# Editing a minibinder against a Penicillium RNase III domain

The chemical problem at this site was to cover a mixed surface. On the target, an RNase III domain-containing protein from Penicillium, helices presented leucine, methionine and aromatic side chains interspersed with polar and charged groups. A binder had to bury the greasy parts without leaving the polar ones unpartnered.

Target sequence: MVRQLSLSSEEEVALAQIAGYRFKNKKLLEIAIQSRGSNFLWQGNERLSVLGQTTLTMCIELIGCATGQYKVEMDASRKELASRERLIQLGRNLGLAKFIRLGNSCPGTVAPGQMLSAVQALIAAIYLDSSMDIQQIMHVLNHMGLISGTYDQVLRYVE

Starting design, an 82-residue minibinder: SDDDEDNEDSLLSSVSKLKDGVRMLGEDLKEILLDNDDDEEARAILKSIKKAVKNSEDDDFLSGFFSSFDDDDDDDDDASSS

In silico complex, binder last:
């Protein structure tokens, strides 16, 4: 099985600017941008993507708890901020498409599901690489536009 | 209030799922390494995950969160219950 090309220094810098985070372990970043059909060790980024969905949900719920949201408000926030369509559009607006590695049998445009998986996998990769640092992941999510700046109350609350 | 308790239950469930998912991912990597011990990428990722899990337990994120709900660390519970 042929390994995917590693990230170039230019690509690594560009992705760091997009996320507002510089990876300590570049291998986590390389996995996050590998689509399922790329024949990678972990079926591409699929496993990280599942973790990233959970990480984002946790952050949204933490914001809701720390800011005293009603249950209805938190339920609505979770649905809106973590919706498939929103995450796909955000990934496109961030310019992630050009970094996503497609398999040899899937040349061309990044599919919506591949974009969703990459956004979610990137979230998980950053969270793991930062040693599950809540402050770091909140800053990253805000930098990428996934959450608003109101998370400042959360950071003070958790500390 | 009831909303605060429900929201906290949702948060705790998500934290538990995340911790379980990270541990399962690490276990999957260990199984892969048993079959292919010389996979440098899998080894590097596993090392990073082990460090993240250890720091998560040491940081007491969940404990600190519960301390702010006045589950009282200066009360006589430590004296009377033991």
């Amino acid at each position: 099985m042929v390994r995917q090309l590693s990230l170039s220094s230019e690509e690594e810098v560009a992705l760091a600017q997009i996320a507002g985070y510089r990876f300590k372990n570049k291998k986590l970043l390389e996995i996050a941008i590998q689509s399922r059909g790329s024949n990678f060790l972990w079926q591409g980024n699929e496993r990280l993507s599942v973790l990233g969905q959970t990480t984002l949900t946790m952050c949204i719920e933490l914001i809701g708890c720390a800011t005293g949201q009603y249950k209805v408000e938190m339920d609505a926030s979770r649905k809106e901020l973590a919706s498939r369509e929103r995450l796909i559009q955000l990934g496109r607006n961030l310019g992630l498409a050009k970094f996503i590695r497609l398999g040899n049998s899937c040349p061309g445009t990044v599919a919506p599901g591949q974009m969703l998986s990459a956004v979610q996998a990137l979230i998980a990769a950053i969270y793991l690489d930062s040693s599950m640092d809540i402050q770091q992941i909140m800053h990253v999510l805000n930098h990428m536009g996934l959450i608003s700046g109101t998370y400042d109350q959360v950071l003070r609350y958790v500390e | 209030s009831d909303d605060d308790e429900d929201n906290e239950d949702s948060l705790l469930s998500s934290v538990s799922k995340l911790k379980d998912g990270v541990r399962m991912l690490g276990e999957d990597l260990k199984e892969i390494l048993l079959d292919n011990d010389d996979d440098e990428e899998a080894r590097a990722i596993l090392k990073s995950i082990k460090k993240a899990v250890k720091n998560s337990e040491d940081d007491d994120f969940l404990s600190g969160f519960f301390s702010s709900f006045d589950d009282d660390d200066d009360d006589d519970d430590d004296a009377s219950s033991s």

All structures and outcomes here were computed, and none was measured. Each trial edited the incumbent, the best design up to that point, and was compared with it. The starting design met the target through two helices and a following loop.

## Trial 1: D28I

D28I probably left the binder holding the target far less tightly. Binder D28, in helix 1, had packed against target R47 and formed a salt bridge with it. Isoleucine cannot pair with that charge, and the variant had no reliable modelled pose. The edit was dropped.

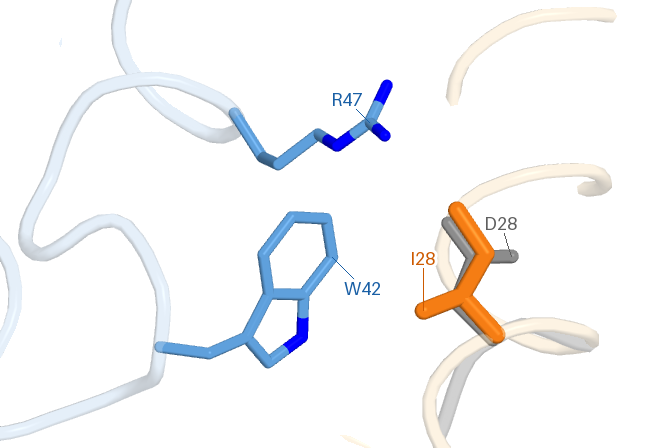
D28I near target W42 and R47, with the old side chain gray, the new one orange and target residues blue, as in all close-ups. Only one of the repeated predictions is pictured each time, with dashes for its possible hydrogen bonds; only those that persist from model to model count as bonds in the text.

## Trial 2: D28K/E41F

The next pair, D28K/E41F, worsened predicted binding greatly. Lysine put a positive charge where the binder had paired with target R47, a plausible source of repulsion. Binder E41, in helix 2, had made no lasting contact. No convincing placement emerged, the two effects could not be separated, and neither edit was kept.

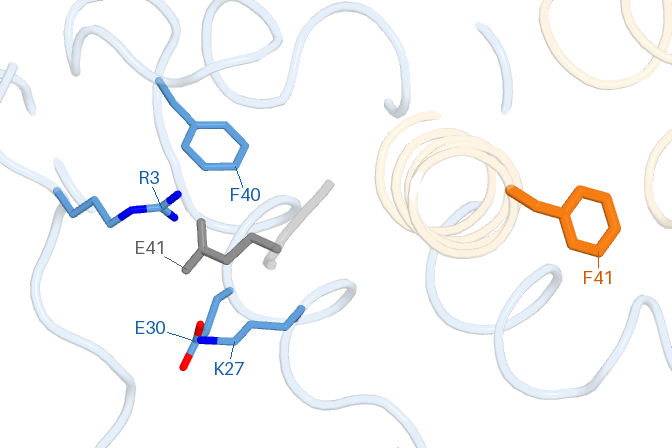
E41F near target R3, K27, E30 and F40, with the variant laid onto the earlier design's pose.

## Trial 3: D28N

Given D28N, the variant was expected to fall far short of the incumbent in binding. Asparagine keeps roughly the size and polarity of aspartate, yet the pose again became uncertain and the edit was discarded. With the other replacements here, this suggested that the negative charge facing target R47 was what mattered.

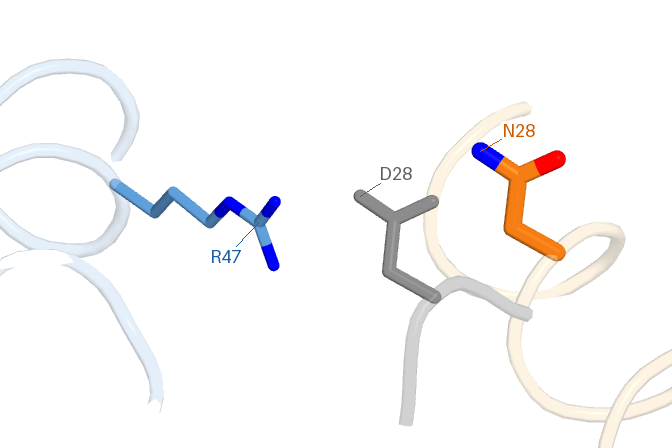
D28N beside target R47, with the variant laid onto the earlier design's pose.

## Trial 4: D6F/E41K

If D6F/E41K went ahead, the incumbent was predicted to remain much the better binder. Binder D6, early in helix 1, had rested against target K71, while binder E41 had no regular partner. Both edits removed acids near target lysines, K71 and K27, which may have cost electrostatic attraction. With no trustworthy pose to check that against, the explanation stayed tentative, and the pair was dropped.

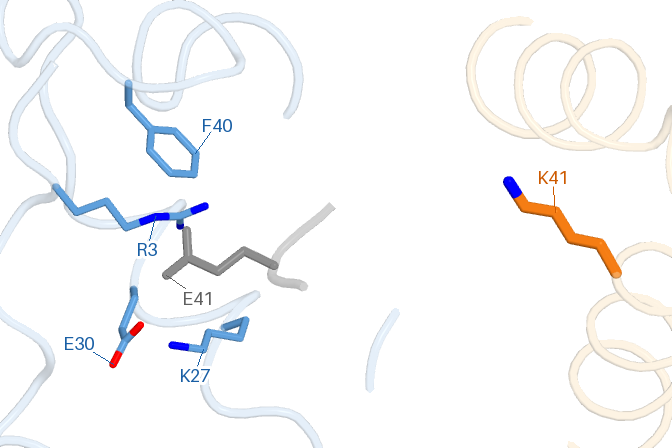
E41K near target R3, K27, E30 and F40, with the variant laid onto the earlier design's pose.

## Trial 5: S14N/F65V

As for S14N/F65V, this variant was modelled as binding far more loosely. Binder S14, in helix 1, had packed on target M58 and hydrogen-bonded to target E61, and the binder's loop residue F65 had lain against target L62 and Y157. Asparagine might have crowded the first spot, or valine underfilled the second, but the variant could not be placed reliably. Neither edit was retained.

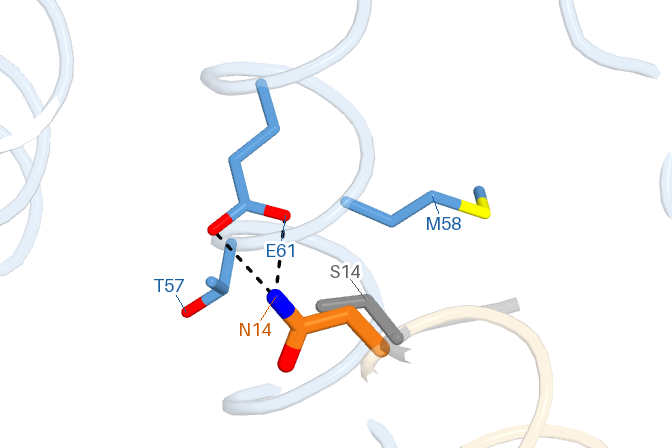
S14N among target T57, M58 and E61.

## Trial 6: G21Q

The effect of G21Q on predicted binding was positive. Binder G21, in helix 1, had only grazed target L51. Glutamine packed against target L51 and T54 and hydrogen-bonded to T54, and binder K17 also came to rest on that threonine.

The new side chain seemed to suit this mixed patch, offering methylene groups for packing and an amide for the hydrogen bond. Replacing glycine may also have steadied the helix. This variant became the incumbent.

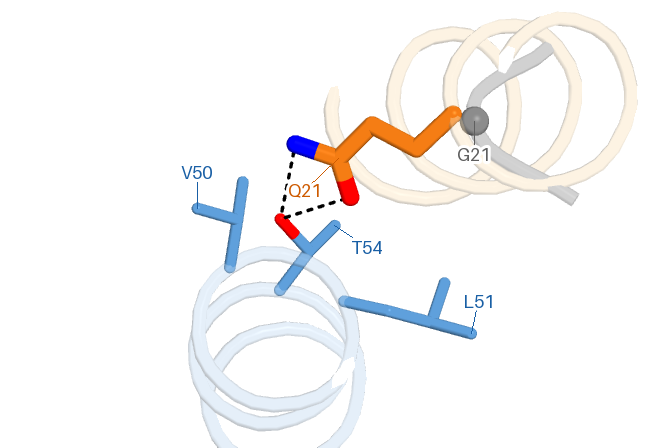
G21Q beside target V50, L51 and T54.

## Trial 7: N7Q/F66N

N7Q/F66N probably left the binder with a far weaker hold. Binder N7, in helix 1, had hydrogen-bonded to the backbone of target Q69 and packed on target M74, whereas the binder's loop residue F66 had no persistent contact. A longer amide could have overshot the backbone partner, or F66 could have supported the binder's own fold. No dependable pose was found, and both edits were dropped.

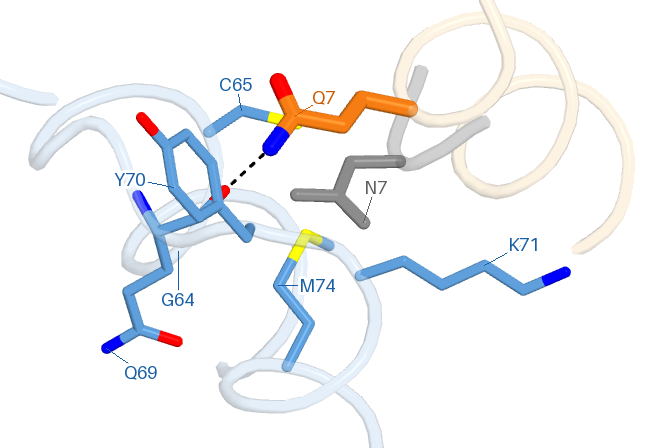
N7Q among target G64, C65, Q69, Y70, K71 and M74.

## Trial 8: L25W/A52Y

The pair L25W/A52Y left predicted binding about where it was. In helix 1, binder L25 had packed on target W42 and R47. Tryptophan kept these and reached target L28, I31, L48, L51 and L128, while binder V22 also gained target L128.

Helix 2, however, lost ground. Tyrosine at 52 kept target M132 but lost S131, binder A44 and S48 lost their hydrogen bonds to target N25, and binder I45 left target I31. The added bulk may simply have traded one set of contacts for another. The incumbent stayed.

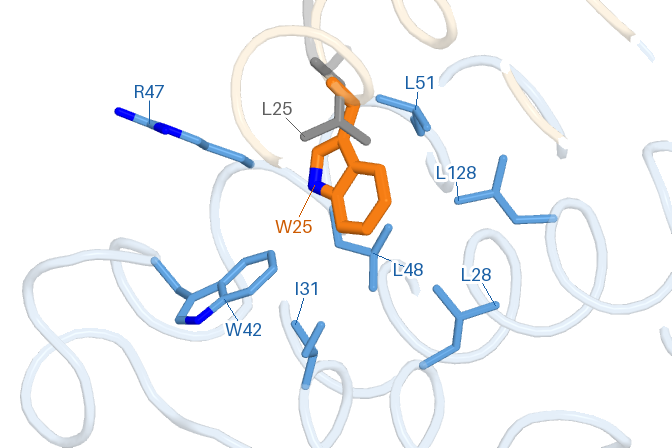
L25W among target L28, I31, W42, R47, L48, L51 and L128.

## Trial 9: F65L

Given F65L, the variant was expected to roughly equal the incumbent in binding. In the incumbent, the binder's loop residue F65 no longer held a consistent target contact. Leucine packed on target Y157 without evident benefit, suggesting that this position contributed little and needed no aromatic ring. The edit was not kept.

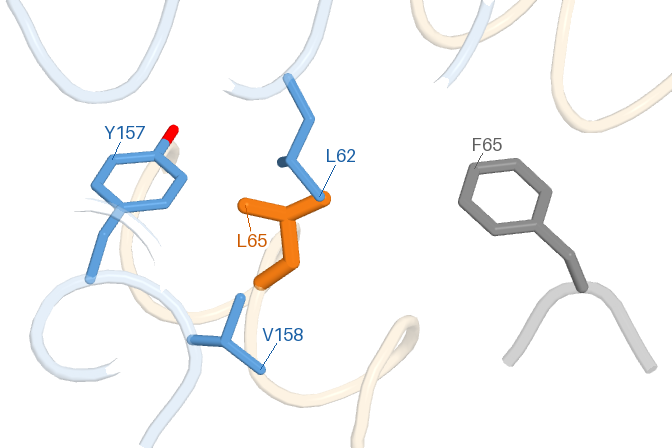
F65L near target L62, Y157 and V158, with the old binder laid onto the new pose.

## Trial 10: L11I/F61W

If L11I/F61W was adopted, the incumbent was predicted to be the better binder by a wide margin. Binder L11, in helix 1, had packed on target E61, L62 and C65, and isoleucine lost E61. In the binder's loop, tryptophan at 61 touched target I134 where phenylalanine had touched V158. Binder D3 also stopped packing on target K71.

Both edits preserved hydrophobic character, so shape was the likelier problem, though neither could be blamed individually. Both were discarded.

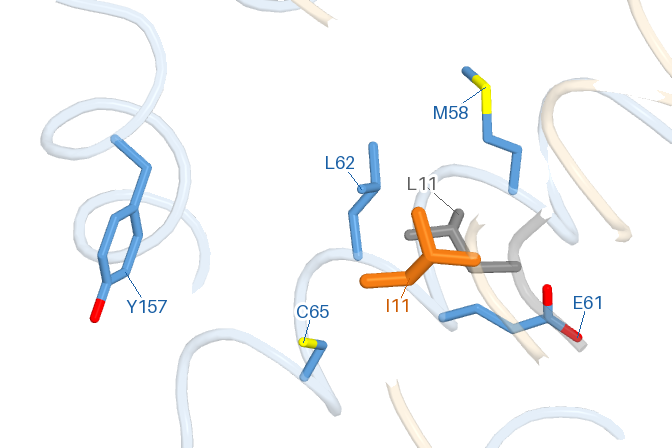
L11I among target M58, E61, L62, C65 and Y157.

## Trial 11: D3A

As for D3A, the variant was modelled as binding much like the incumbent. Binder D3, at the start of helix 1, had packed on target Y70 and K71 and hydrogen-bonded to the K71 backbone. Alanine kept only the Y70 contact, implying that the interactions with K71 from this position were dispensable. The incumbent kept D3.

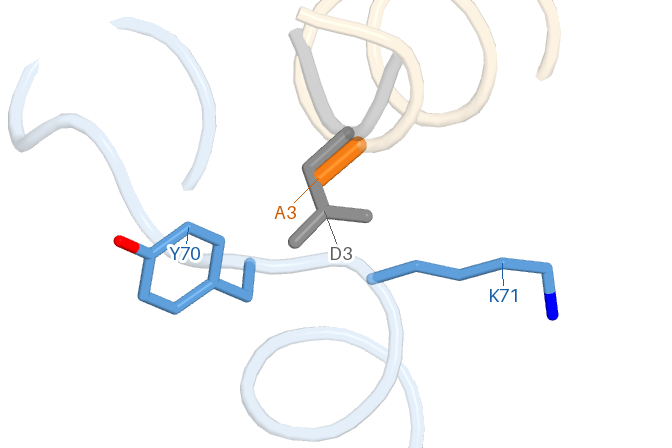
D3A beside target Y70 and K71.

## Trial 12: S56A/L62H

The effect of S56A/L62H on computed binding was favorable. Binder residue 56, in helix 2, only brushed target M132 as either serine or alanine. In the binder's loop, L62 had just skimmed target Y127, whereas histidine packed on target I134. That contact or alanine's preference for helices could have helped, but the trial did not separate them. Both edits passed into the new incumbent.

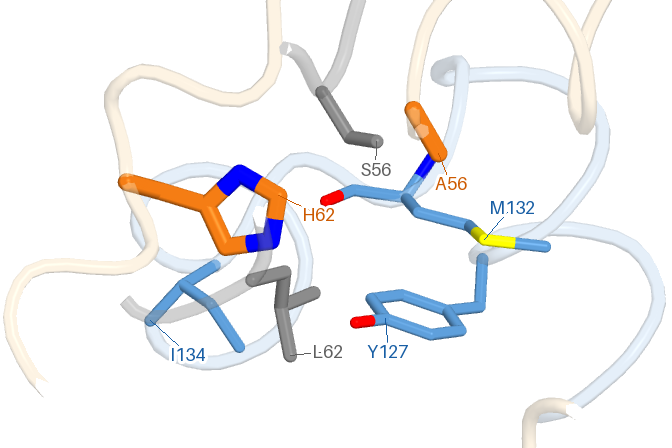
L62H and S56A near target Y127, M132 and I134, with the old binder laid onto the new pose.

## Trial 13: D4K

D4K probably left the binder holding the target about as tightly as before. Neither side chain at this early helix 1 position made a sustained target contact, which likely explained why reversing the charge was tolerated. The edit was not carried forward.

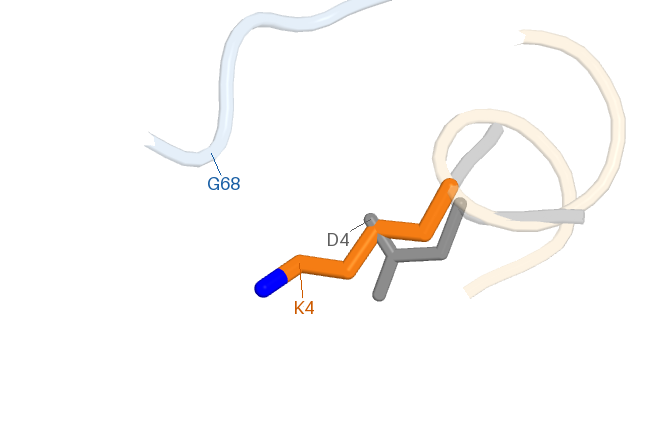
D4K near target G68.

## Trial 14: S10Q/L18M

The helix 1 pair S10Q/L18M left predicted binding essentially unchanged. Binder S10 had lightly touched target E61 and M74, while glutamine packed on M74 and hydrogen-bonded to target R78. Methionine at 18 kept target Y127 but gave up leucine's contacts with target T55 and M58. Binder S48 also lost its hydrogen bond to target N25, and binder N55 its packing on target S131. Gains and losses may have cancelled, and the incumbent stayed.

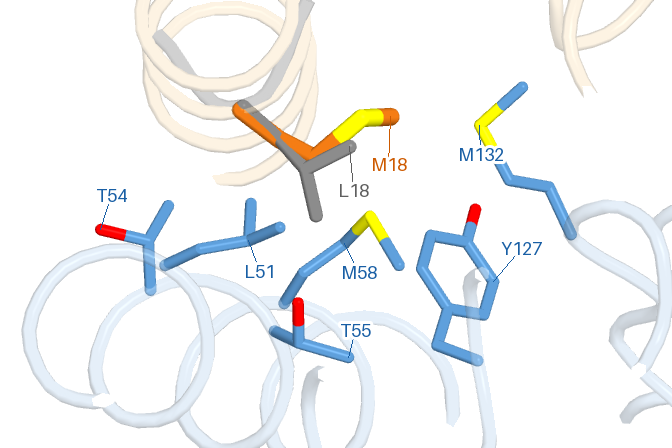
L18M among target L51, T54, T55, M58, Y127 and M132.

## Trial 15: S48T/H62K

Given S48T/H62K, the variant was expected to surpass the incumbent in binding. Threonine at 48, in helix 2, preserved serine's hydrogen bond to target N25. In the loop, lysine at 62 gave up histidine's packing on target I134 and only grazed target Y157. Binder N55 moved its hydrogen bond to the backbone of target S131, and binder E8 lost one to target Y157. These contacts did not explain the improvement. Both edits were kept.

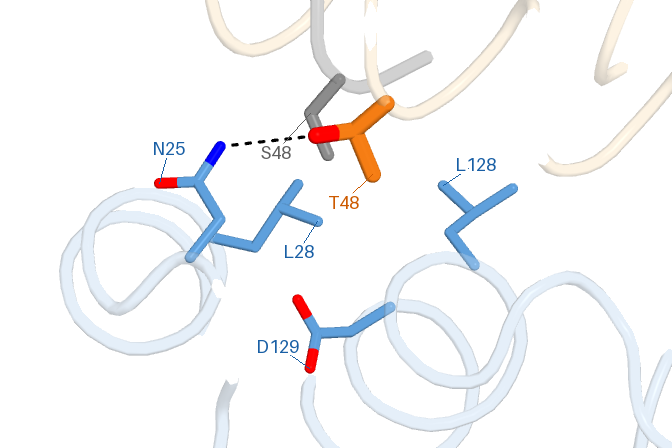
S48T near target N25, L28, L128 and D129.

## The final design

The best design carried G21Q/S48T/S56A/L62K relative to the start. It was predicted to bind far better than the starting design, with a confidently modelled interface.

Final sequence: SDDDEDNEDSLLSSVSKLKDQVRMLGEDLKEILLDNDDDEEARAILKTIKKAVKNAEDDDFKSGFFSSFDDDDDDDDDASSS

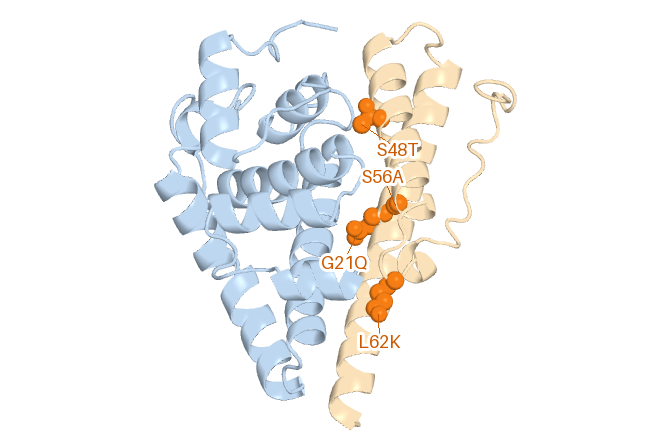
The final complex, with the target pale blue, the binder pale orange and side chains that differ from the start as orange spheres.

## What this target wanted from a binder

The predictions favored a helix 1 with nonpolar side chains at binder positions 11, 15, 18, 22, 25 and 29, covering the target from C65 and L62 past M58 and L51 to W42. The best-supported polar choices were aspartate at 28, pairing with target R47, and glutamine at 21, meeting target L51 and T54. Binder N7, S10 and S14 added hydrogen bonds to the target's Q69 backbone and E61.

Beyond that helix, the favored design placed a hydroxyl at 48 toward target N25, small residues at 52 and 56 against target M132, N55 against target S131, and F61 on target I134 and V158. Evidence for these was less direct, coming from paired edits and modelled contacts.

The predictions argued most clearly against removing the charge at binder position 28. They also counselled caution at 6, 7, 11, 14 and 61, although each was changed only alongside another edit. Binder positions 3, 4 and 65 tolerated the single edits tried, and extra bulk at 25 and 52 together brought no net predicted gain.